Designing a minibinder for a YggL family protein

The target is a YggL family protein from an unclassified Caballeronia. Its site spans a helix, neighbouring strands and nearby loops.

Target sequence: MAKNYNRRQRKKLHLGEFQELVFRARAQLVQALDAEQIDILIDTFLEECVEANGMLVCGGINEDGLAFCVQSERLRGSATDSQREIMRQWLEGRPEFIDIEISALMDGWYGYPDD

Starting binder, 63 residues: MKKFISKEEFENLLEAIENKDYKRIKIPIDGMYIFVKARKDSKFLKREAKKMLKEAYEKQQKQ

Predicted complex (target, then binder):
């Protein structure tokens, strides 16, 4: 069942003190945006919210909305509740989004069992 | 808002996702505008980005 891992094994397996927490977020669009509007919106999001606050991201946006995953930019670092709050406030401050959802922190290596 | 991408472009984008470090990658493809900002060693984000790109490309090919 549980095994004692040494520090080297924990580091390699991303366990214990080497756990990396991440979170997901989503929002719906108030109304459809054209390609230029989406490109500008995404650049603004990446600059003002993601890059300014030490985050890395992967996601997509379509006519139904925006959805993405967030990781800390720090090597082996975890995303934080402060970053979750920053994300929520940035999305809430934009007129383009509604129904904003920010997940709890979860294990980025072992917290996504399907797929 | 969406673009049809060729097989060559798709393959180049997969390579960019795998090999770029801290660069913004934006992919306006049919079905989903994809965006990535990751470290070279961000396996979690890169896996998710490639999955999204592959799914979007496959959807494009079925239209």
């Amino acid at each position: 069942m549980a095994k004692n891992y040494n520090r080297r094994q924990r580091k390699k397996l991303h366990l214990g003190e080497f756990q990396e927490l991440v979170f997901r977020a989503r929002a719906q669009l108030v109304q459809a945006l054209d390609a230029e509007q989406i490109d500008i919106l995404i650049d603004t999001f990446l600059e003002e919210c993601v890059e300014a606050n030490g985050m890395l991201v992967c996601g997509g946006i379509n006519e139904d909305g925006l959805a993405f995953c967030v990781q800390s930019e720090r090597l082996r670092g975890s995303a934080t509740d402060s970053q979750r709050e920053i994300m929520r406030q940035w999305l809430e401050g934009r007129p383009e989004f509604i129904d904003i959802e920010i997940s709890a922190l979860m294990d980025g290596w072992y917290g996504y069992p399907d797929d | 808002m969406k673009k049809f991408i060729s097989k060559e472009e798709f393959e180049n984008l997969l390579e960019a996702i795998e090999n770029k470090d801290y660069k913004r990658i934006k992919i306006p493809i049919d079905g989903m505008y994809i965006f990535v900002k990751a470290r070279k060693d961000s396996k979690f984000l890169k896996r998710e980005a490639k999955k999204m790109l592959k799914e979007a490309y496959e959807k494009q090919q079925k239209q």

All structures and binding changes here are computed from modelled interfaces, not measured.

Binder positions 22–26 lie in its first strand, 32–39 in its second, and 43–52 in its second helix. Edited residues are always the binder's, and the residues they contact are the target's. Each variant is compared with the parent, the best design so far.

1. The edits are R to A at position 24, I to K at 34, R to V at 39 and F to L at 44. R24 forms salt bridges with D43 and E51, R39 hydrogen-bonds to the S72–R74 backbone, and F44 touches V22, C69 and Y112. Is this affinity-enhancing, affinity-reducing or affinity-neutral? Prediction: Strongly affinity-reducing. The binder shifts, and those salt bridges and hydrogen bonds vanish. Losing charge pairing plausibly contributes.

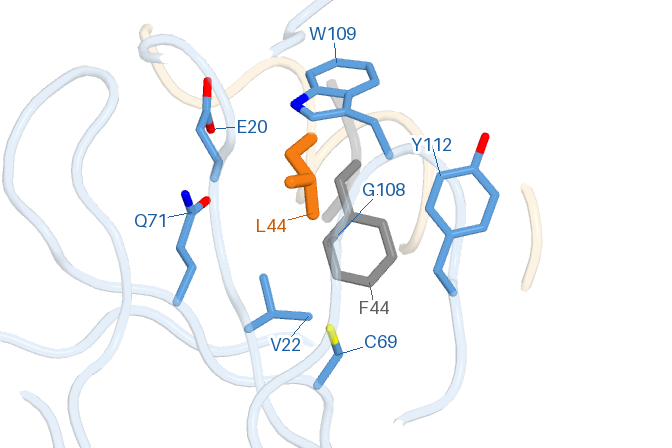
F to L at position 44 near target V22 and W109, with the old side chain gray, the new orange and target residues blue. These views use one predicted model apiece and draw its polar contacts as dashes; a bond that most other predictions lack is treated as absent in the text.

2. Take K to R at position 26, M to L at 32, F to N at 35 and L to F at 45. F35 sits among hydrophobic I42, F45, V57, L66 and F68, while L45 covers L56–C58. Does binding differ? Prediction: Yes, it is much weaker. R26 preserves its salt bridges, but polar N35 leaves the hydrophobic pocket for E51, a likely cost.

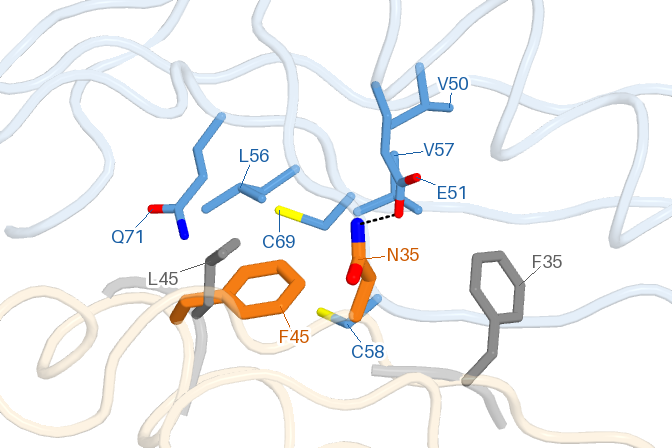
F to N at position 35 and L to F at 45 near target E51 and L56, with the old binder overlaid on the new pose.

3. Consider M to L at position 1, F to N at 4 and G to D at 31, all in loops, with Y to V at 33. M1 touches A35; Y33 contacts I38, D39, I42 and I61. Is there cause to worry about binding? Prediction: No, it should improve. V33 drops the hydrogen bond to D39 but keeps I38, I42 and backbone pairing with I61. A compact, strand-favoring residue may suffice, though no edit is isolated. This variant becomes the parent.

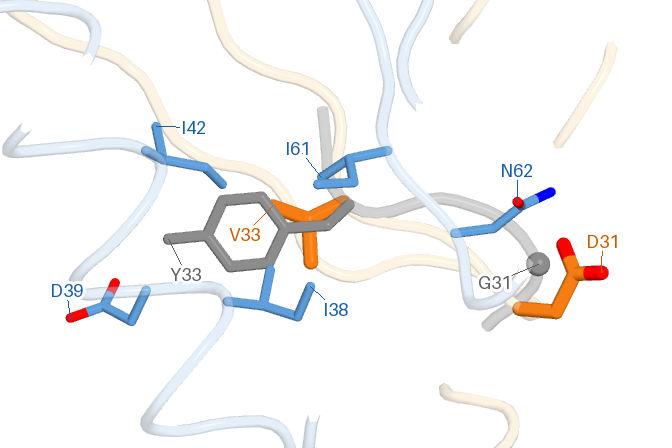
Y to V at position 33 and G to D at 31 near target I38, I42 and N62.

4. Take M to Q at position 32, I to G at 34, R to W at 39 and M to E at 52. M32 touches G60, R39 touches L56 and L75, and M52 touches C58 and G59. Does this variant bind less well? Prediction: Yes, far less well. No reliable binding arrangement emerges, so contacts offer no explanation; glycine might destabilise the strand.

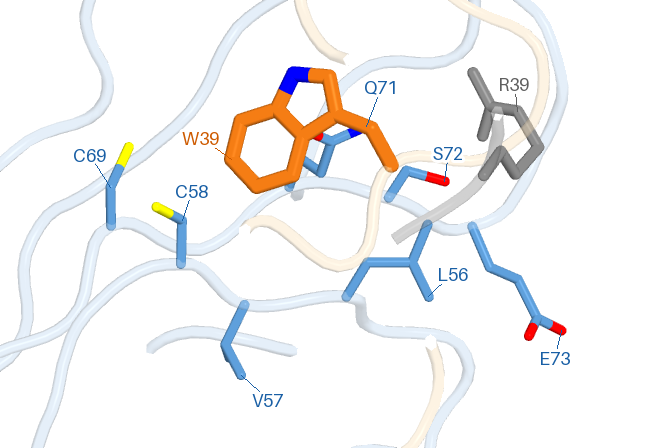
R to W at position 39 near target L56 and E73.

5. The edits are N to K at position 12, away from the interface, K to P at 26 and K to Y at 37. K26 pairs with D39 and D43, and K37 with E51. Is the hold reduced? Prediction: Yes, it loosens. Y37 lies against V50, E51 and L56, but both lysines' salt bridges disappear, probably mattering beside this acidic helix.

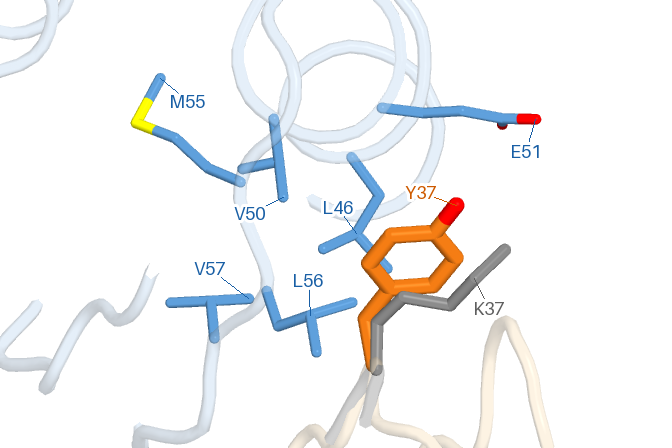
K to Y at position 37 near target V50, E51 and L56.

6. Consider D to E at loop position 21, K to I at 26, V to A at 36 and R to E at 39. K26 pairs with two aspartates, V36 touches C58, and R39 bonds to the S72–E73 backbone. How does affinity change? Prediction: It falls. I26 cannot form salt bridges, and E39 approaches E73, suggesting repulsion.

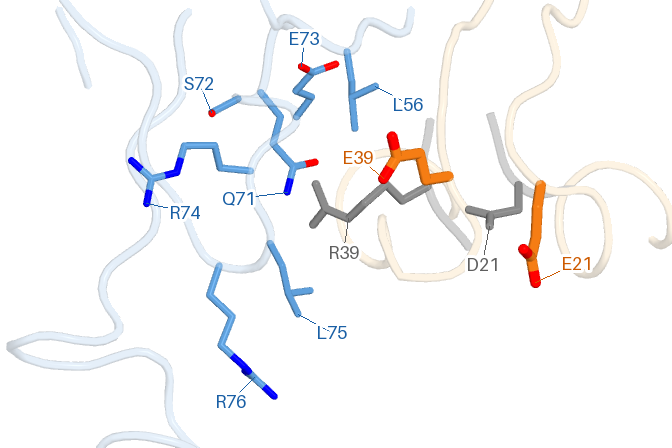
R to E at position 39 and D to E at 21 near target L56 and E73.

7. Take R to Q at position 24, M to R at 32, I to G at 34 and F to M at 35. R24 pairs with acids, M32 touches G60, I34 grazes G59 and G60, and F35 fills the pocket. Would binding be any different? Prediction: Yes, much weaker. The complex cannot be placed confidently, leaving the cause open.

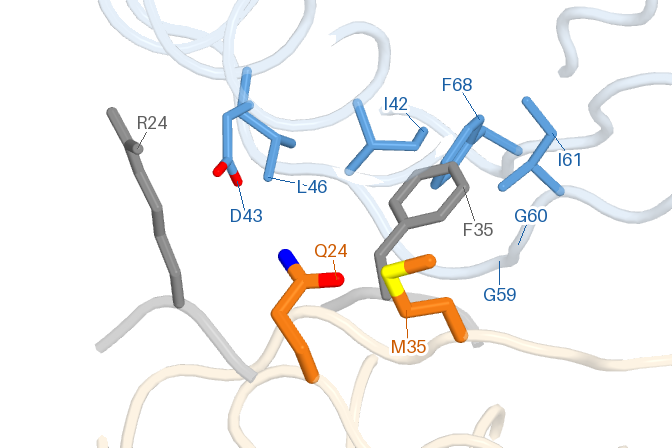
F to M at position 35 and R to Q at 24 near target D43 and F68.

8. The edits are M to I at position 32, F to Y at 35 and K to L at 43. The old residues touch G60, the pocket and W109, respectively. Is binding at risk? Prediction: Yes, it worsens. Y35 hydrogen-bonds to D39 but loses F45, V57 and L66; its hydroxyl may draw the ring out of position.

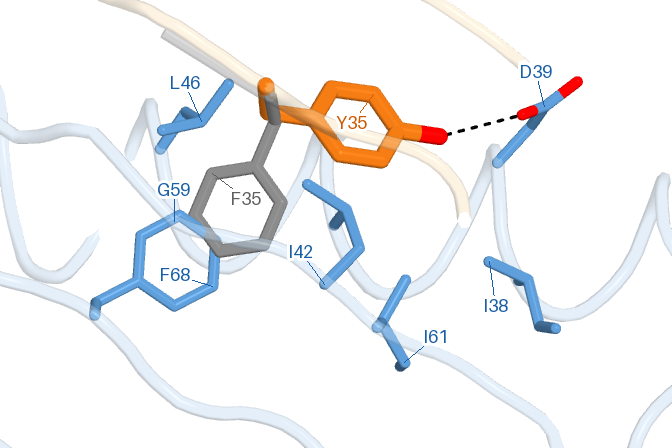
F to Y at position 35 near target D39, I42 and F68.

9. Consider D to F at loop position 30, M to F at 32, F to Y at 35 and K to R at 37. D30 makes no lasting contact, M32 touches G60, F35 occupies the pocket, and K37 pairs with E51. Is this a poorer binder? Prediction: Yes, poorer. R37 keeps its salt bridge and F32 adds contacts, but Y35 again trades pocket packing for D39, apparently unprofitably.

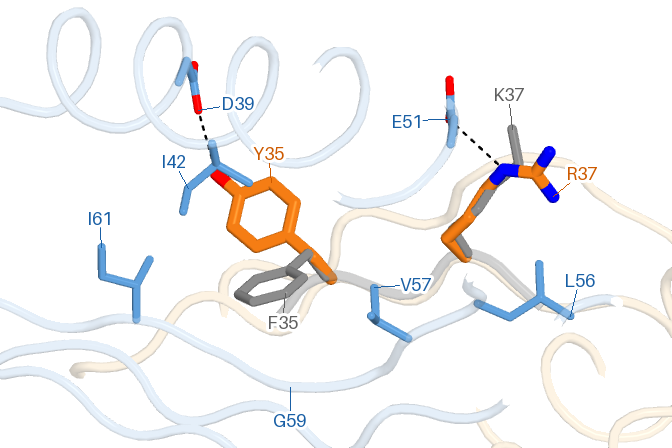
F to Y at position 35 and K to R at 37 near target D39 and E51.

10. Take M to F at position 32, A to Y at 38 and D to M at loop position 41. M32 touches G60, while A38 and D41 only brush L56 and L75. Does the hold weaken? Prediction: Yes, greatly. F32 moves to N62, and binder R39 and R47 lose backbone hydrogen bonds. These modest changes hardly explain so large a drop.

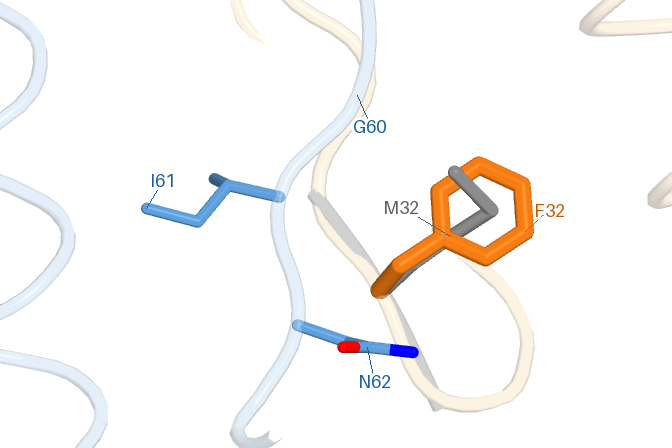
M to F at position 32 near target G60 and N62.

11. The edits are V to L at position 33, F to M at 35 and S to E at loop position 42. V33 touches I38 and I42, F35 fills the pocket, and S42 grazes L56 and Q71. Is affinity enhanced, reduced or unchanged? Prediction: Sharply reduced. M35 packs against just L46 and F68, and E42 approaches E20. Poor filling and repulsion may both contribute.

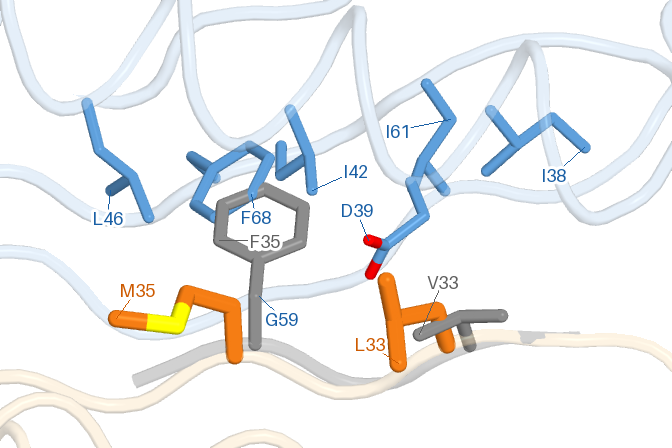
F to M at position 35 and V to L at 33 near target I42, L46 and F68.

12. Consider F to L at position 35, L to N at 45 and M to F at 52. F35 occupies the pocket, while L45 and M52 both touch C58. Does binding change? Prediction: Yes, it is far weaker. L35 misses V57 and L66, and N45 scarcely meets the target's strands, so lost hydrophobic burial is a likely reason.

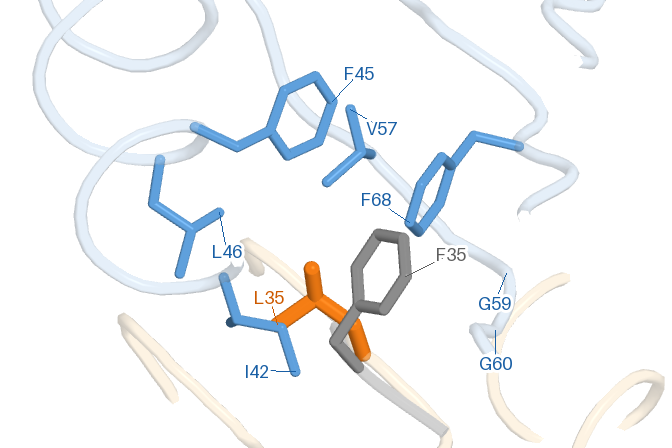
F to L at position 35 near target I42, F45 and F68.

13. Take R to N at position 24, D to R at 31, F to H at 35 and L to D at 45. R24 pairs with acids, D31 grazes N62 and E63, and F35 and L45 cover hydrophobic surfaces. Should we worry? Prediction: Yes, binding worsens greatly. The binder shifts and H35 packs only against L46. A new salt bridge between D45 and target R24 apparently cannot compensate.

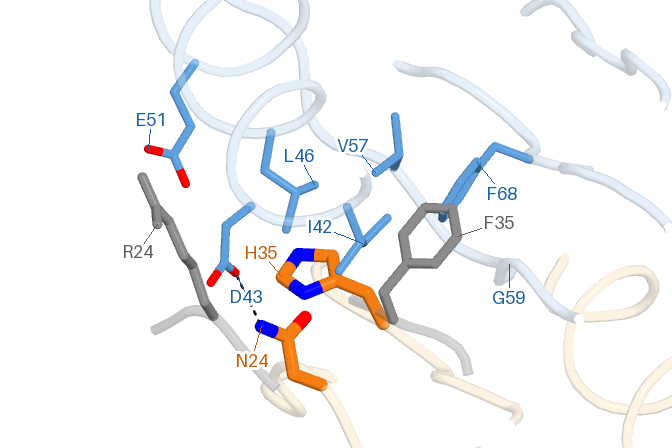
F to H at position 35 and R to N at 24 near target D43 and L46.

14. The edits are F to Y at position 35, A to G at 38, S to D at 42 and M to I at 52. F35 fills the pocket, A38 and S42 brush L56, and M52 touches C58 and G59. Does it bind less well? Prediction: Yes, far less. Y35 again turns to D39 and I52 nearly loses contact, probably compounding the lost packing.

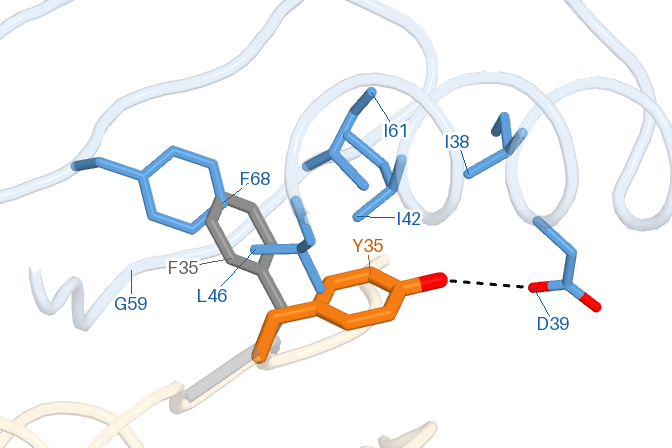
F to Y at position 35 near target D39 and I61.

15. Consider F to L at position 35, K to R at 37, K to E at 43 and L to E at 45. The old residues contact the pocket, E51, W109 and L56–C58, respectively. Is the hold reduced? Prediction: Yes, severely. No dependable complex emerges; placing charge against the hydrophobic strand surface is one possible cause.

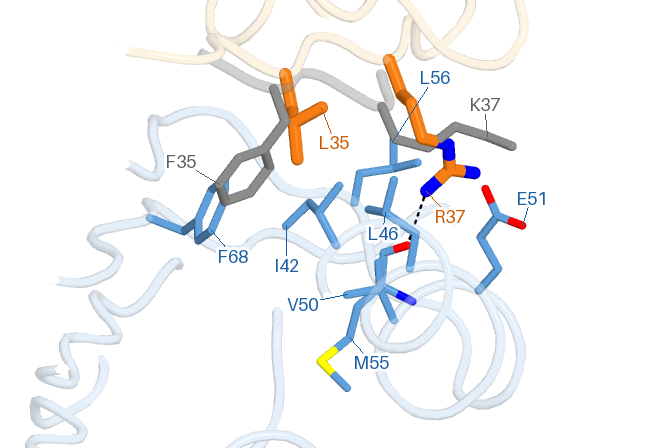
F to L at position 35 and K to R at 37 near target E51 and F68.

16. Take R to Y at position 24, V to F at 33, K to L at 43 and L to Q at 45. R24 pairs with D43 and E51, V33 touches I38 and I42, K43 touches W109, and L45 covers L56–C58. How is affinity affected? Prediction: It is reduced. Y24 and Q45 form hydrogen bonds, which may not replace salt bridges and nonpolar packing.

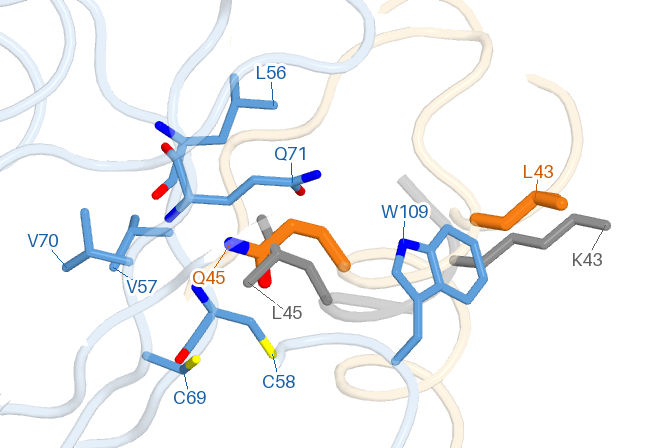
L to Q at position 45 and K to L at 43 near target C58 and W109.

17. The edits are V to H at position 33, K to Y at 37 and S to I at 42. V33 touches I38 and I42, K37 pairs with E51, and S42 grazes L56. Would it bind differently? Prediction: Yes, more weakly. H33 puts a polar ring against the same isoleucines and Y37 forfeits the salt bridge; either could be responsible.

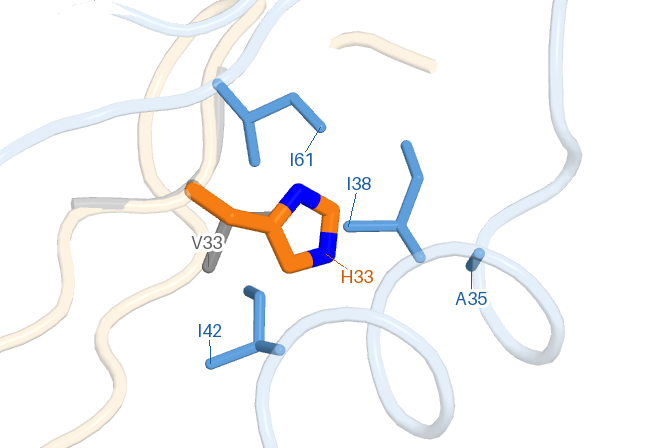
V to H at position 33 near target I38 and I42.

18. Consider R to F at position 24, S to A at 42 and A to W at 49. R24 contacts D43, E51 and L46, S42 grazes Q71, and A49 touches C58. Is binding at risk? Prediction: Yes, it declines. F24 retains only L46 and W49 finds no new partner, pointing toward the lost salt bridges.

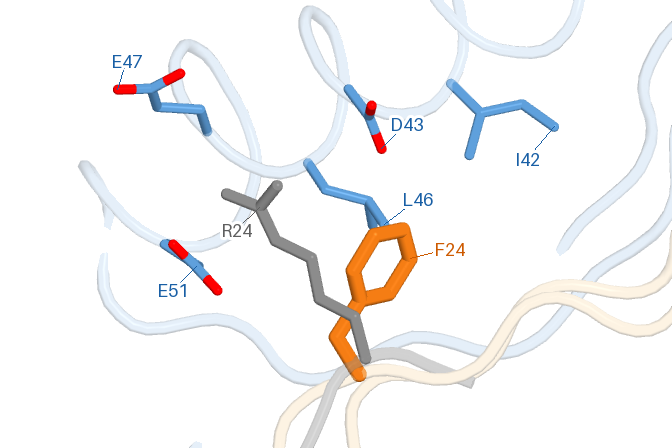
R to F at position 24 near target D43, L46 and E51.

19. Take K to L at position 23, R to K at 39 and F to I at 44. K23 has no lasting contact, R39 touches L56, L75 and the S72–E73 backbone, and F44 touches V22, C69 and G108. Does it bind less well? Prediction: No, it binds better. K39 keeps only L56, while I44 contacts E20, V22, Q71, G108 and W109. Branched isoleucine may fit better, but credit cannot be separated. This variant becomes the parent.

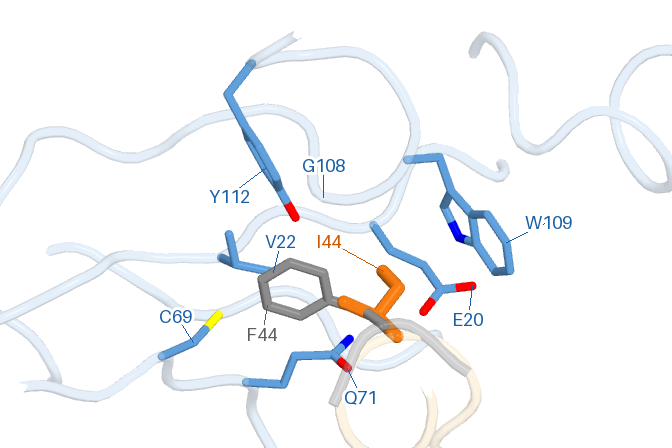
F to I at position 44 near target V22, Q71 and W109.

The best design combines the edits of variants 3 and 19. It has a confidently modelled interface and is predicted to bind far better than the start.

Final binder: LKKNISKEEFENLLEAIENKDYLRIKIPIDDMVIFVKAKKDSKILKREAKKMLKEAYEKQQKQ

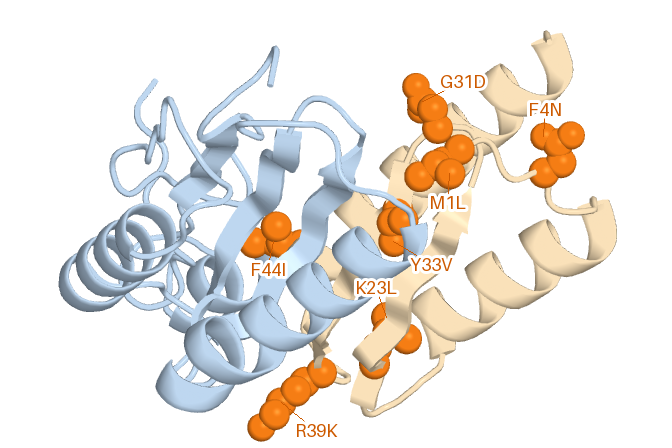
The final complex, target pale blue and binder pale orange, with changed side chains as orange spheres.

Since edits always come in groups, preferences at single positions are inferences. The predictions favor a binder strand whose positions 33, 35 and 37 pair with the backbone of target I61, G59 and V57. Position 35 favors phenylalanine for the hydrophobic pocket; every variant replacing it fares worse. Binder R24, K26 and K37 supply positive charge for target D39, D43 and E51. Binder L45 covers target L56–C58, while compact hydrophobic V33 and I44 suit the patches around target I42 and V22. The predictions disfavor polar residues at binder positions 35 and 45, glycine in the pairing strand, and acids beside target E20 or E73.